# Side-chain recognition between a minibinder and VapC

The starting design was a helical minibinder of 86 residues directed at an archaeal VapC ribonuclease. It had no well-defined seat on the target, as the modelling could not place it with confidence. Every structure and every effect on binding described here was predicted by computation, and none was measured.

Target sequence: MRKKTGFSEMYLVDTSVWIDIFRETESGKNAMKKIAGKDRYACAVTIVEMSKWCHSNNFAAAQILPRVETSCSGILNSSRAGEFTAGKMWFEANKGIKKSGRQVGLIDCIIAATAGENDLTVLTKDKHFQRFTNIKKEII

Starting binder sequence: SREEEARKYIDRILEMAFSDEEVDAEEAIDIVRELRAKGFSKSEIYSIMDKVHDEFFKSGNITEESLQKFMTIMKLMKKQIRKEDN

Computed backbone of the complex, before any changes:
């Protein structure tokens, strides 16, 4: 049996993965296995998205949002430099993509830039993250 | 025995969260220090905290007060872990 350290990976977990974790979907269970015993973070913009999700589904945000915060080592705000990087990523990731195609959104760019700035691996369900070539990501 | 030792700390953290007493910040910090002194790695301490997290939210006994206490304990422990990695 080959022993492998888990200390090299620290995750920034995006909104769709958090939602699956709370809903206990198969994907959410697999995500929990990947992050088990490892450091993990969420972006502040994920808190915004999850608050909207709670209200859209009549869930008690006051019970759900603390679970994200207590599961994480921190909730990360974007920096000014990270915001400039996010704008560049937003332009570059959509270059050559038709308007009728799936565009990479601003929120994903902020998450990606924040992950890069903090040397974190983005854990995501969103294949759009493949277009961010300079960040670590794990698409599930 | 290592698992038995971990279980004792899990129970201790849960007891603090559900106690009627205010959170003792030094007790939360001492849990991390004691685990490190017993040879638990950062990853092993995070695994203990993941198990505490799961058991707390599945307990069915969460109140506004116990949630606030749990959030405080977890924040203090995470802060202490990061300091010792310095």
């Amino acid at each position: 049996m080959r022993k492998k350290t888990g200390f090299s990976e620290m995750y920034l977990v995006d909104t769709s993965v958090w939602i699956d974790i709370f809903r206990e979907t198969e994907s959410g269970k697999n995500a929990m296995k990947k992050i088990a015993g490892k450091d993990r973070y969420a972006c502040a913009v994920t808190i915004v998205e999850m608050s909207k999700w709670c209200h859209s589904n009549n869930f008690a945000a006051a019970q759900i949002l603390p679970r994200v915060e207590t599961s994480c080592s921190g909730i990360l705000n974007s920096s000014r430099a990270g915001e400039f990087t996010a704008g560049k990523m937003w332009f570059e990731a959509n270059k050559g993509i038709k308007k009728s195609g799936r565009q990479v959104g601003l929120i994903d760019c902020i998450i990606a830039a924040t992950a890069g700035e903090n040397d974190l691996t983005v854990l995501t369900k969103d294949k759009h993250f493949q277009r961010f070539t300079n960040i670590k990501k794990e698409i599930i | 025995s290592r698992e038995e030792e971990a279980r004792k700390y899990i129970d201790r953290i849960l007891e603090m969260a559900f106690s009627d007493e205010e959170v003792d910040a030094e007790e939360a910090i001492d849990i991390v220090r004691e685990l490190r002194a017993k040879g638990f790695s950062k990853s092993e301490i995070y695994s203990i905290m993941d198990k505490v997290h799961d058991e707390f939210f599945k307990s069915g006994n969460i109140t506004e007060e116990s949630l606030q206490k749990f959030m405080t304990i977890m924040k203090l422990m995470k802060k202490q872990i990061r300091k010792e990695d310095n």

Each mutant was made from the best design up to that point, called the reference, and compared with it. All replacements were in the binder.

## Along helices 3 and 4

The first mutant, F57M in helix 3, ranked lower than the starting design. It exchanged an aromatic ring for a flexible thioether chain. Neither version had a dependable pose, so the decline could not be traced to a contact.

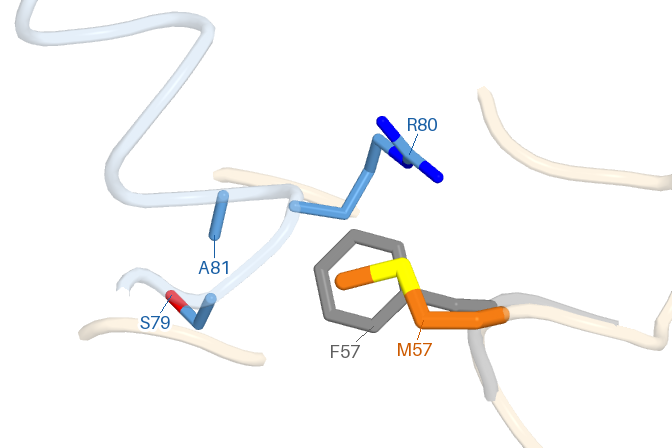
F57M near target S79, R80 and A81, with the old binder laid onto the new pose; in the close-ups the old side chain is gray, the new one orange and the target's residues blue. Here and below, any dashes link polar atoms that lie close in one sampled model; the text goes by what most predictions agree on, which may be fewer bonds.

S43R, near the start of the same helix, left predicted binding about the same. A long, positive side chain in place of a small hydroxyl did not settle the binder's position, and serine was retained.

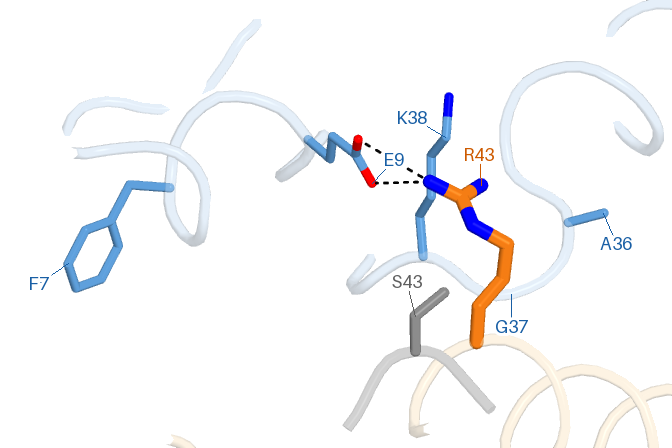
S43R with target F7, E9, A36, G37 and K38.

With K42H, one residue earlier, the modelled interaction became weaker. Histidine is shorter than lysine and mostly uncharged, but with the placement still uncertain there was no structural explanation.

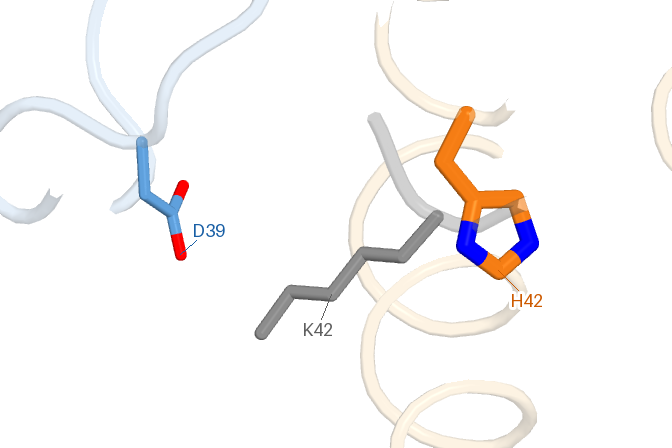
K42H beside target D39.

K42M ranked roughly level with the reference. It too lacked a reliable pose. Since methionine also removed the positive charge, charge loss alone was unlikely to explain the histidine result.

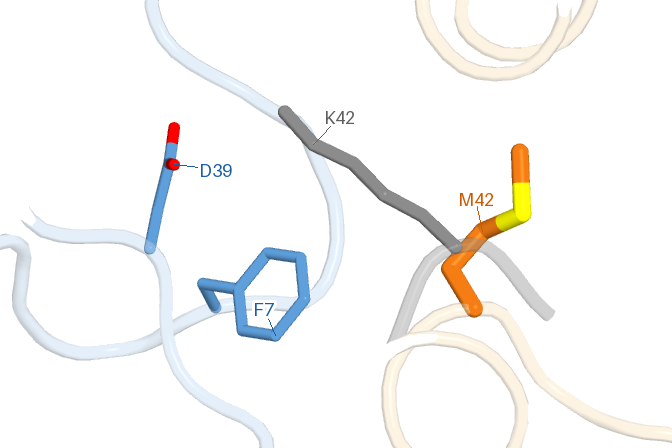
K42M with target F7 and D39.

L67K, in helix 4, was a poorer predicted binder. It put a charge where a branched hydrocarbon had been, and again no contacts could be trusted. The starting design remained the reference.

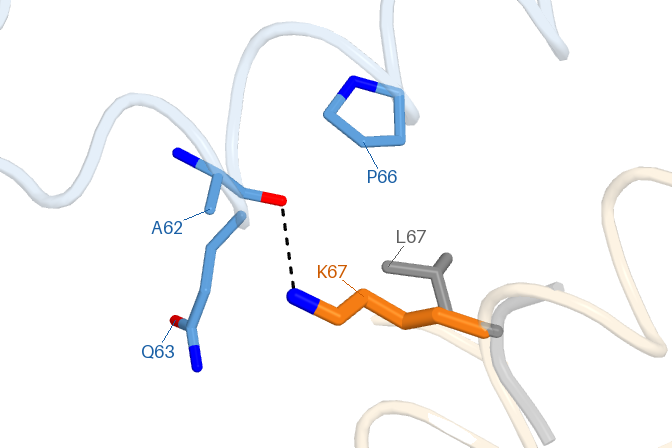
L67K with target A62, Q63 and P66.

S47L, in helix 3, improved predicted binding. The binder now took up a well-defined position, with the new leucine resting against target A36 and G37. Alanine and glycine offer little side-chain bulk, so a larger nonpolar group can lie close to their backbone, and leucine probably covered this shallow surface better than serine could. The mutant became the reference.

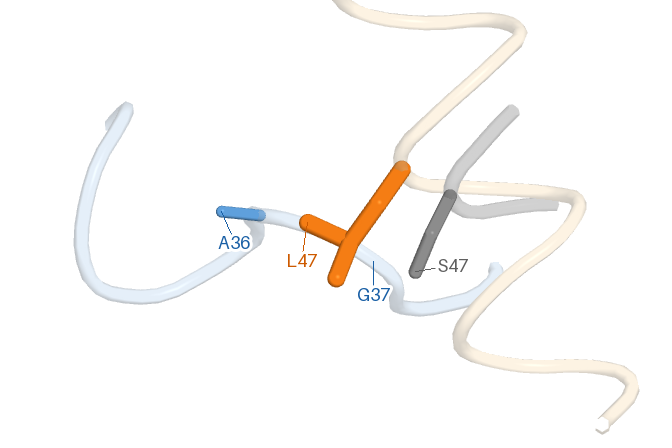
S47L beside target A36 and G37.

L67N ranked lower than this new reference. L67 had lain against target P66, and with asparagine the pose became uncertain again. A proline ring presents a nonpolar surface and has no backbone NH to offer an amide. The declines with both lysine and asparagine suggested that position 67 needed a hydrophobic residue.

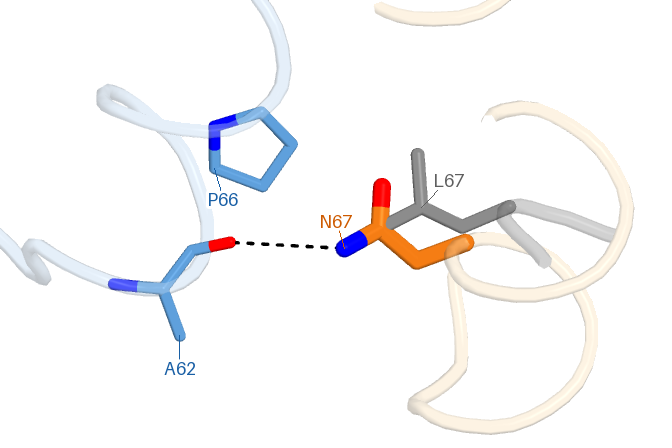
L67N with target A62 and P66.

## The two-helix face and neighbouring helix 2

The combined mutant Y46M/L47M/F57H/K78R left the modelled interaction essentially unchanged. In helix 3, M46 kept the tyrosine's contacts with target G37 and D39 and added K38, whereas M47 only grazed the A36 and G37 surface that leucine had covered. H57 lay against target R67, as phenylalanine had.

In helix 4, K78 had hydrogen-bonded to the backbone of target T70 and C72. Arginine bonded to that of T70 and S71 instead, while still touching C72. Gains and losses may have cancelled, or each replacement may have mattered little. None was carried forward.

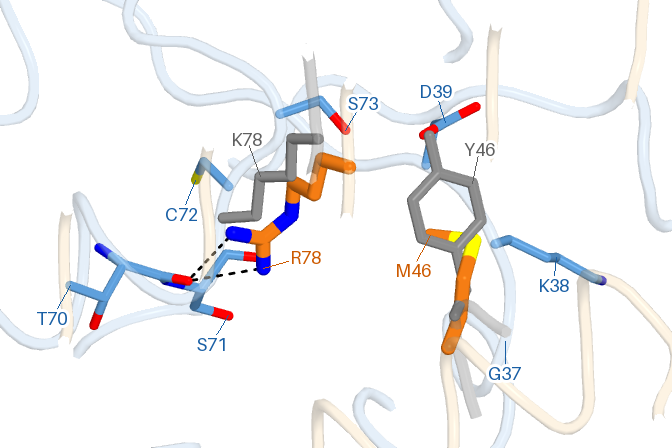
K78R and Y46M with target G37, K38, D39, T70, S71, C72 and S73.

Predicted binding was sharply reduced by L47R/L67E/M74I/K78A. The binder no longer had a credible placement. Charges had replaced the leucines facing target A36, G37 and P66, and alanine could not supply the side-chain hydrogen bonds of K78. M74 had made only glancing contact with target T70. Several of these replacements could plausibly have done harm, and their shares could not be separated.

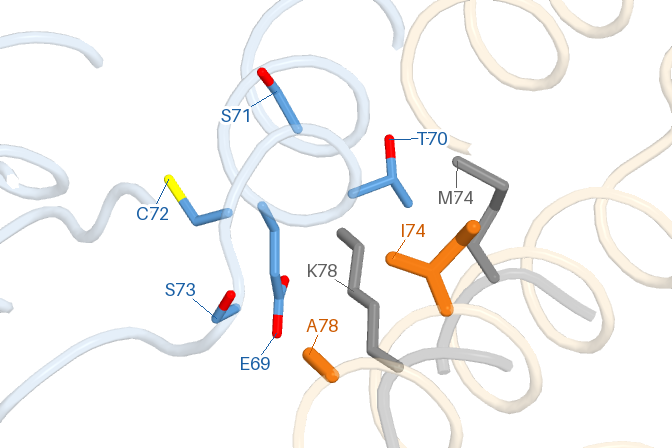
K78A and M74I with target E69, T70, S71, C72 and S73.

F70L, in helix 4, was inferior by the score. The binder's phenylalanine had rested on target T70, and the leucine mutant could not be positioned reliably. Both side chains are hydrophobic, so the broad, flat ring probably covered the threonine in a way that the smaller leucine could not.

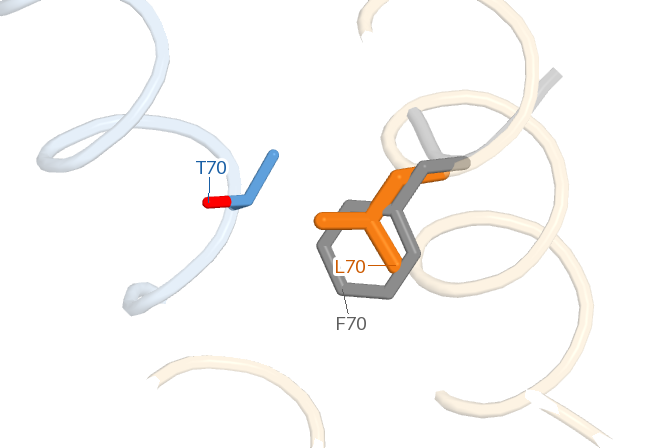
Binder replacement F70L beside target T70.

R36V/D50P/H53D/F70M ranked far lower. Its pose was uncertain, and three of the replaced residues had been at the interface. D50 had formed a salt bridge with target R40 and a hydrogen bond to the G37 backbone. H53 had lain against target R67, T70 and S71, with hydrogen bonds to T70 and the R67 backbone, and F70 had covered target T70. Only R36, in helix 2, had lacked a steady partner. Proline may also have distorted helix 3, but no single cause was isolated.

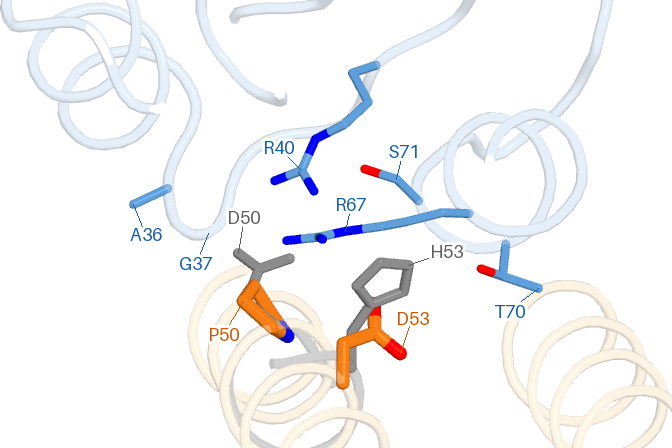
H53D and D50P with target A36, G37, R40, R67, T70 and S71, the mutant laid onto the earlier design's pose.

I31V made no appreciable difference to predicted binding. Neither residue at this helix 2 position touched the target consistently, consistent with the small effect of removing one carbon. The S47L design stayed as the reference.

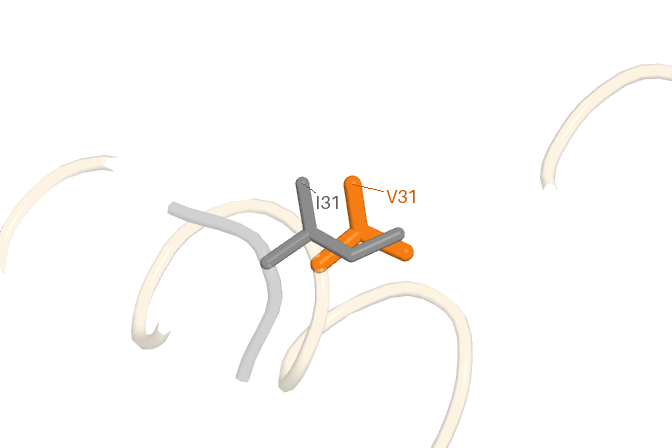
I31V, with no target residue close enough to be drawn.

With K78H, in helix 4, the modelled interaction became much stronger. Histidine preserved the lysine's hydrogen bonds to the backbone of target T70 and C72, and extended its packing from C72 to S73. Elsewhere, binder Y46 gained a hydrogen bond to target S73, and M74 settled against target T70.

This part of the target passes from helix into loop and leaves backbone groups available for bonding. Lysine and arginine had both reached them, so hydrogen bonding alone did not distinguish histidine. Its compact, rigid ring probably combined those bonds with a closer fit. K78H joined S47L in the reference.

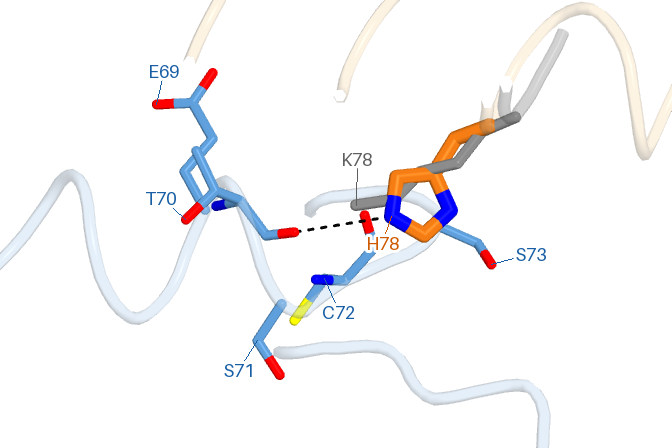
K78H with target E69, T70, S71, C72 and S73.

L47T/K58L/F70R/M71L was a much poorer predicted binder. No dependable pose remained. The mutant shortened the side chain over target A36 and G37 and removed the charge with which K58 had paired with target E24. It also replaced F70 and M71, which together had covered target P66 and T70. Disturbing both helices at once may explain the size of the loss, although no one replacement could be blamed.

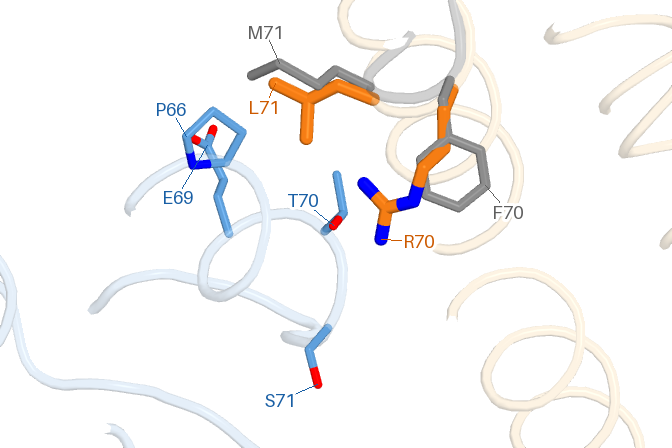
Binder replacements M71L and F70R with target P66, E69, T70 and S71, the mutant laid onto the earlier design's pose.

## Helix 3 and the loop that follows it

D50I weakened the modelled interaction. Isoleucine touched target A36 but could form neither the aspartate's salt bridge with R40 nor its hydrogen bond to the G37 backbone. One turn away, binder L47 lost its packing on A36 and G37, while H53 traded packing on target S71 for a hydrogen bond to it. The new nonpolar contact apparently came at the expense of both a charge pair and an existing nonpolar contact. Aspartate was kept.

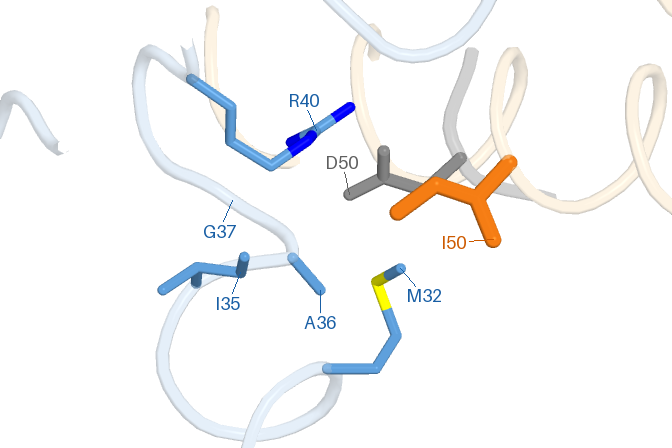
D50I with target M32, I35, A36, G37 and R40.

Y46L ranked higher than the reference. Leucine lay along target G37, K38 and D39 as tyrosine had, but gave up the hydrogen bonds to D39 and S73. The contacts alone did not explain the gain. They did suggest that this loop could be served by nonpolar packing without a hydroxyl, as methionine had also managed in the earlier combination. Y46L was carried forward.

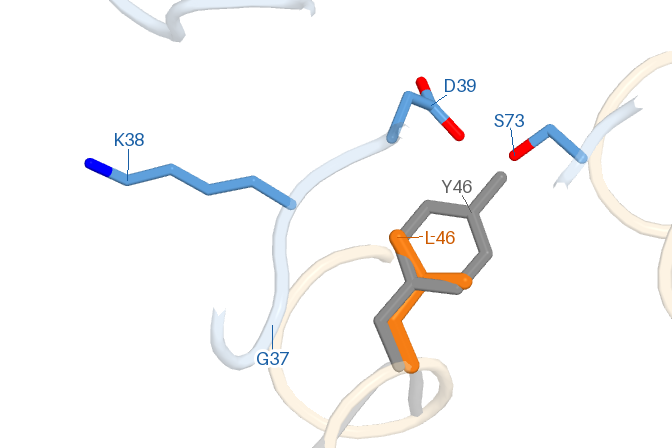
Y46L with target G37, K38, D39 and S73.

K42R/H53N/N61S/I62L was superior by the score. In helix 3, R42 maintained the lysine's salt bridge with target D39. N53 gave up the histidine's contacts with target R67 and its packing on S71, but still lay against T70 and hydrogen-bonded to both T70 and S71, whose hydroxyls are natural partners for an amide. In the loop, position 61 remained without a steady contact, while L62 newly reached target Q63.

Other binder residues shifted too. D54 formed a salt bridge with target R67, and F57 gained contact with P66. D50 lost its hydrogen bond to the G37 backbone, and D85 no longer sat near the like-charged target D39. The smaller residue at 53 may have made room for the new charge pair, but the gain belonged to the four replacements as a group, and all were kept.

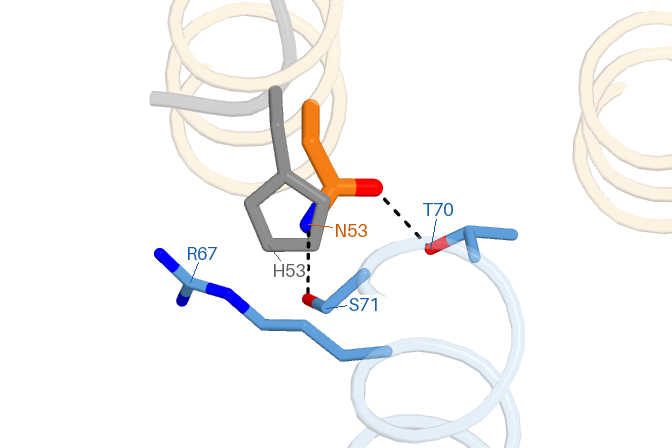
H53N with target R67, T70 and S71.

## What the target asked of a binder

The best design overall was this last mutant, K42R/Y46L/S47L/H53N/N61S/I62L/K78H relative to the start. It ranked far above the starting design and had a confidently predicted interface.

Final binder sequence: SREEEARKYIDRILEMAFSDEEVDAEEAIDIVRELRAKGFSRSEILLIMDKVNDEFFKSGSLTEESLQKFMTIMKLMHKQIRKEDN

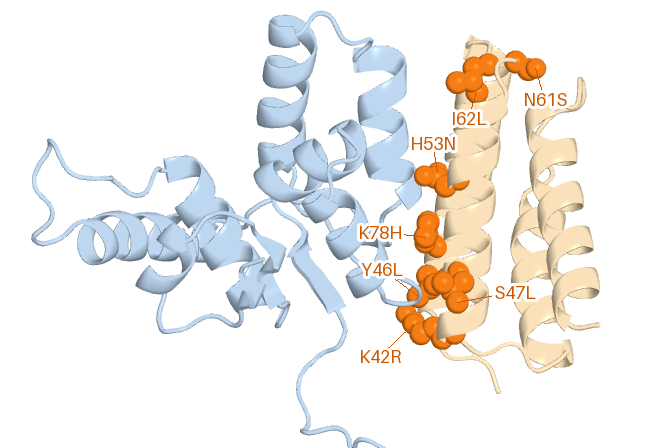
The whole final complex, with the target pale blue, the binder pale orange and the side chains that differ from the start as orange spheres.

At the target loop from A36 to R40, the predictions favored nonpolar packing flanked by complementary charges. Leucines at binder positions 46 and 47 covered A36 through D39, and S43 hydrogen-bonded to the G37 backbone. R42 paired with target D39, and D50 with target R40. Of these, L46, L47 and D50 were supported by single replacements.

Along the target helix from Q63 to S71, the favored design placed hydrophobic side chains over P66 and T70, using binder F57, L67, F70, M71 and M74, with L62 reaching Q63. N53 met the target's hydroxyl groups, and D54 met its R67, although neither was tested alone. Where that helix ran into the C72 and S73 loop, histidine at binder position 78 gave the largest predicted gain from one replacement by combining backbone hydrogen bonds with packing. Binder R82 added a bond to the S73 backbone.

The predictions argued against polar or charged residues at binder position 67, against trading the rings at 57 and 70 for methionine and leucine respectively, and against a hydrophobic substitute for D50. Combinations that stripped several of these packing contacts and polar bonds at once fared worst.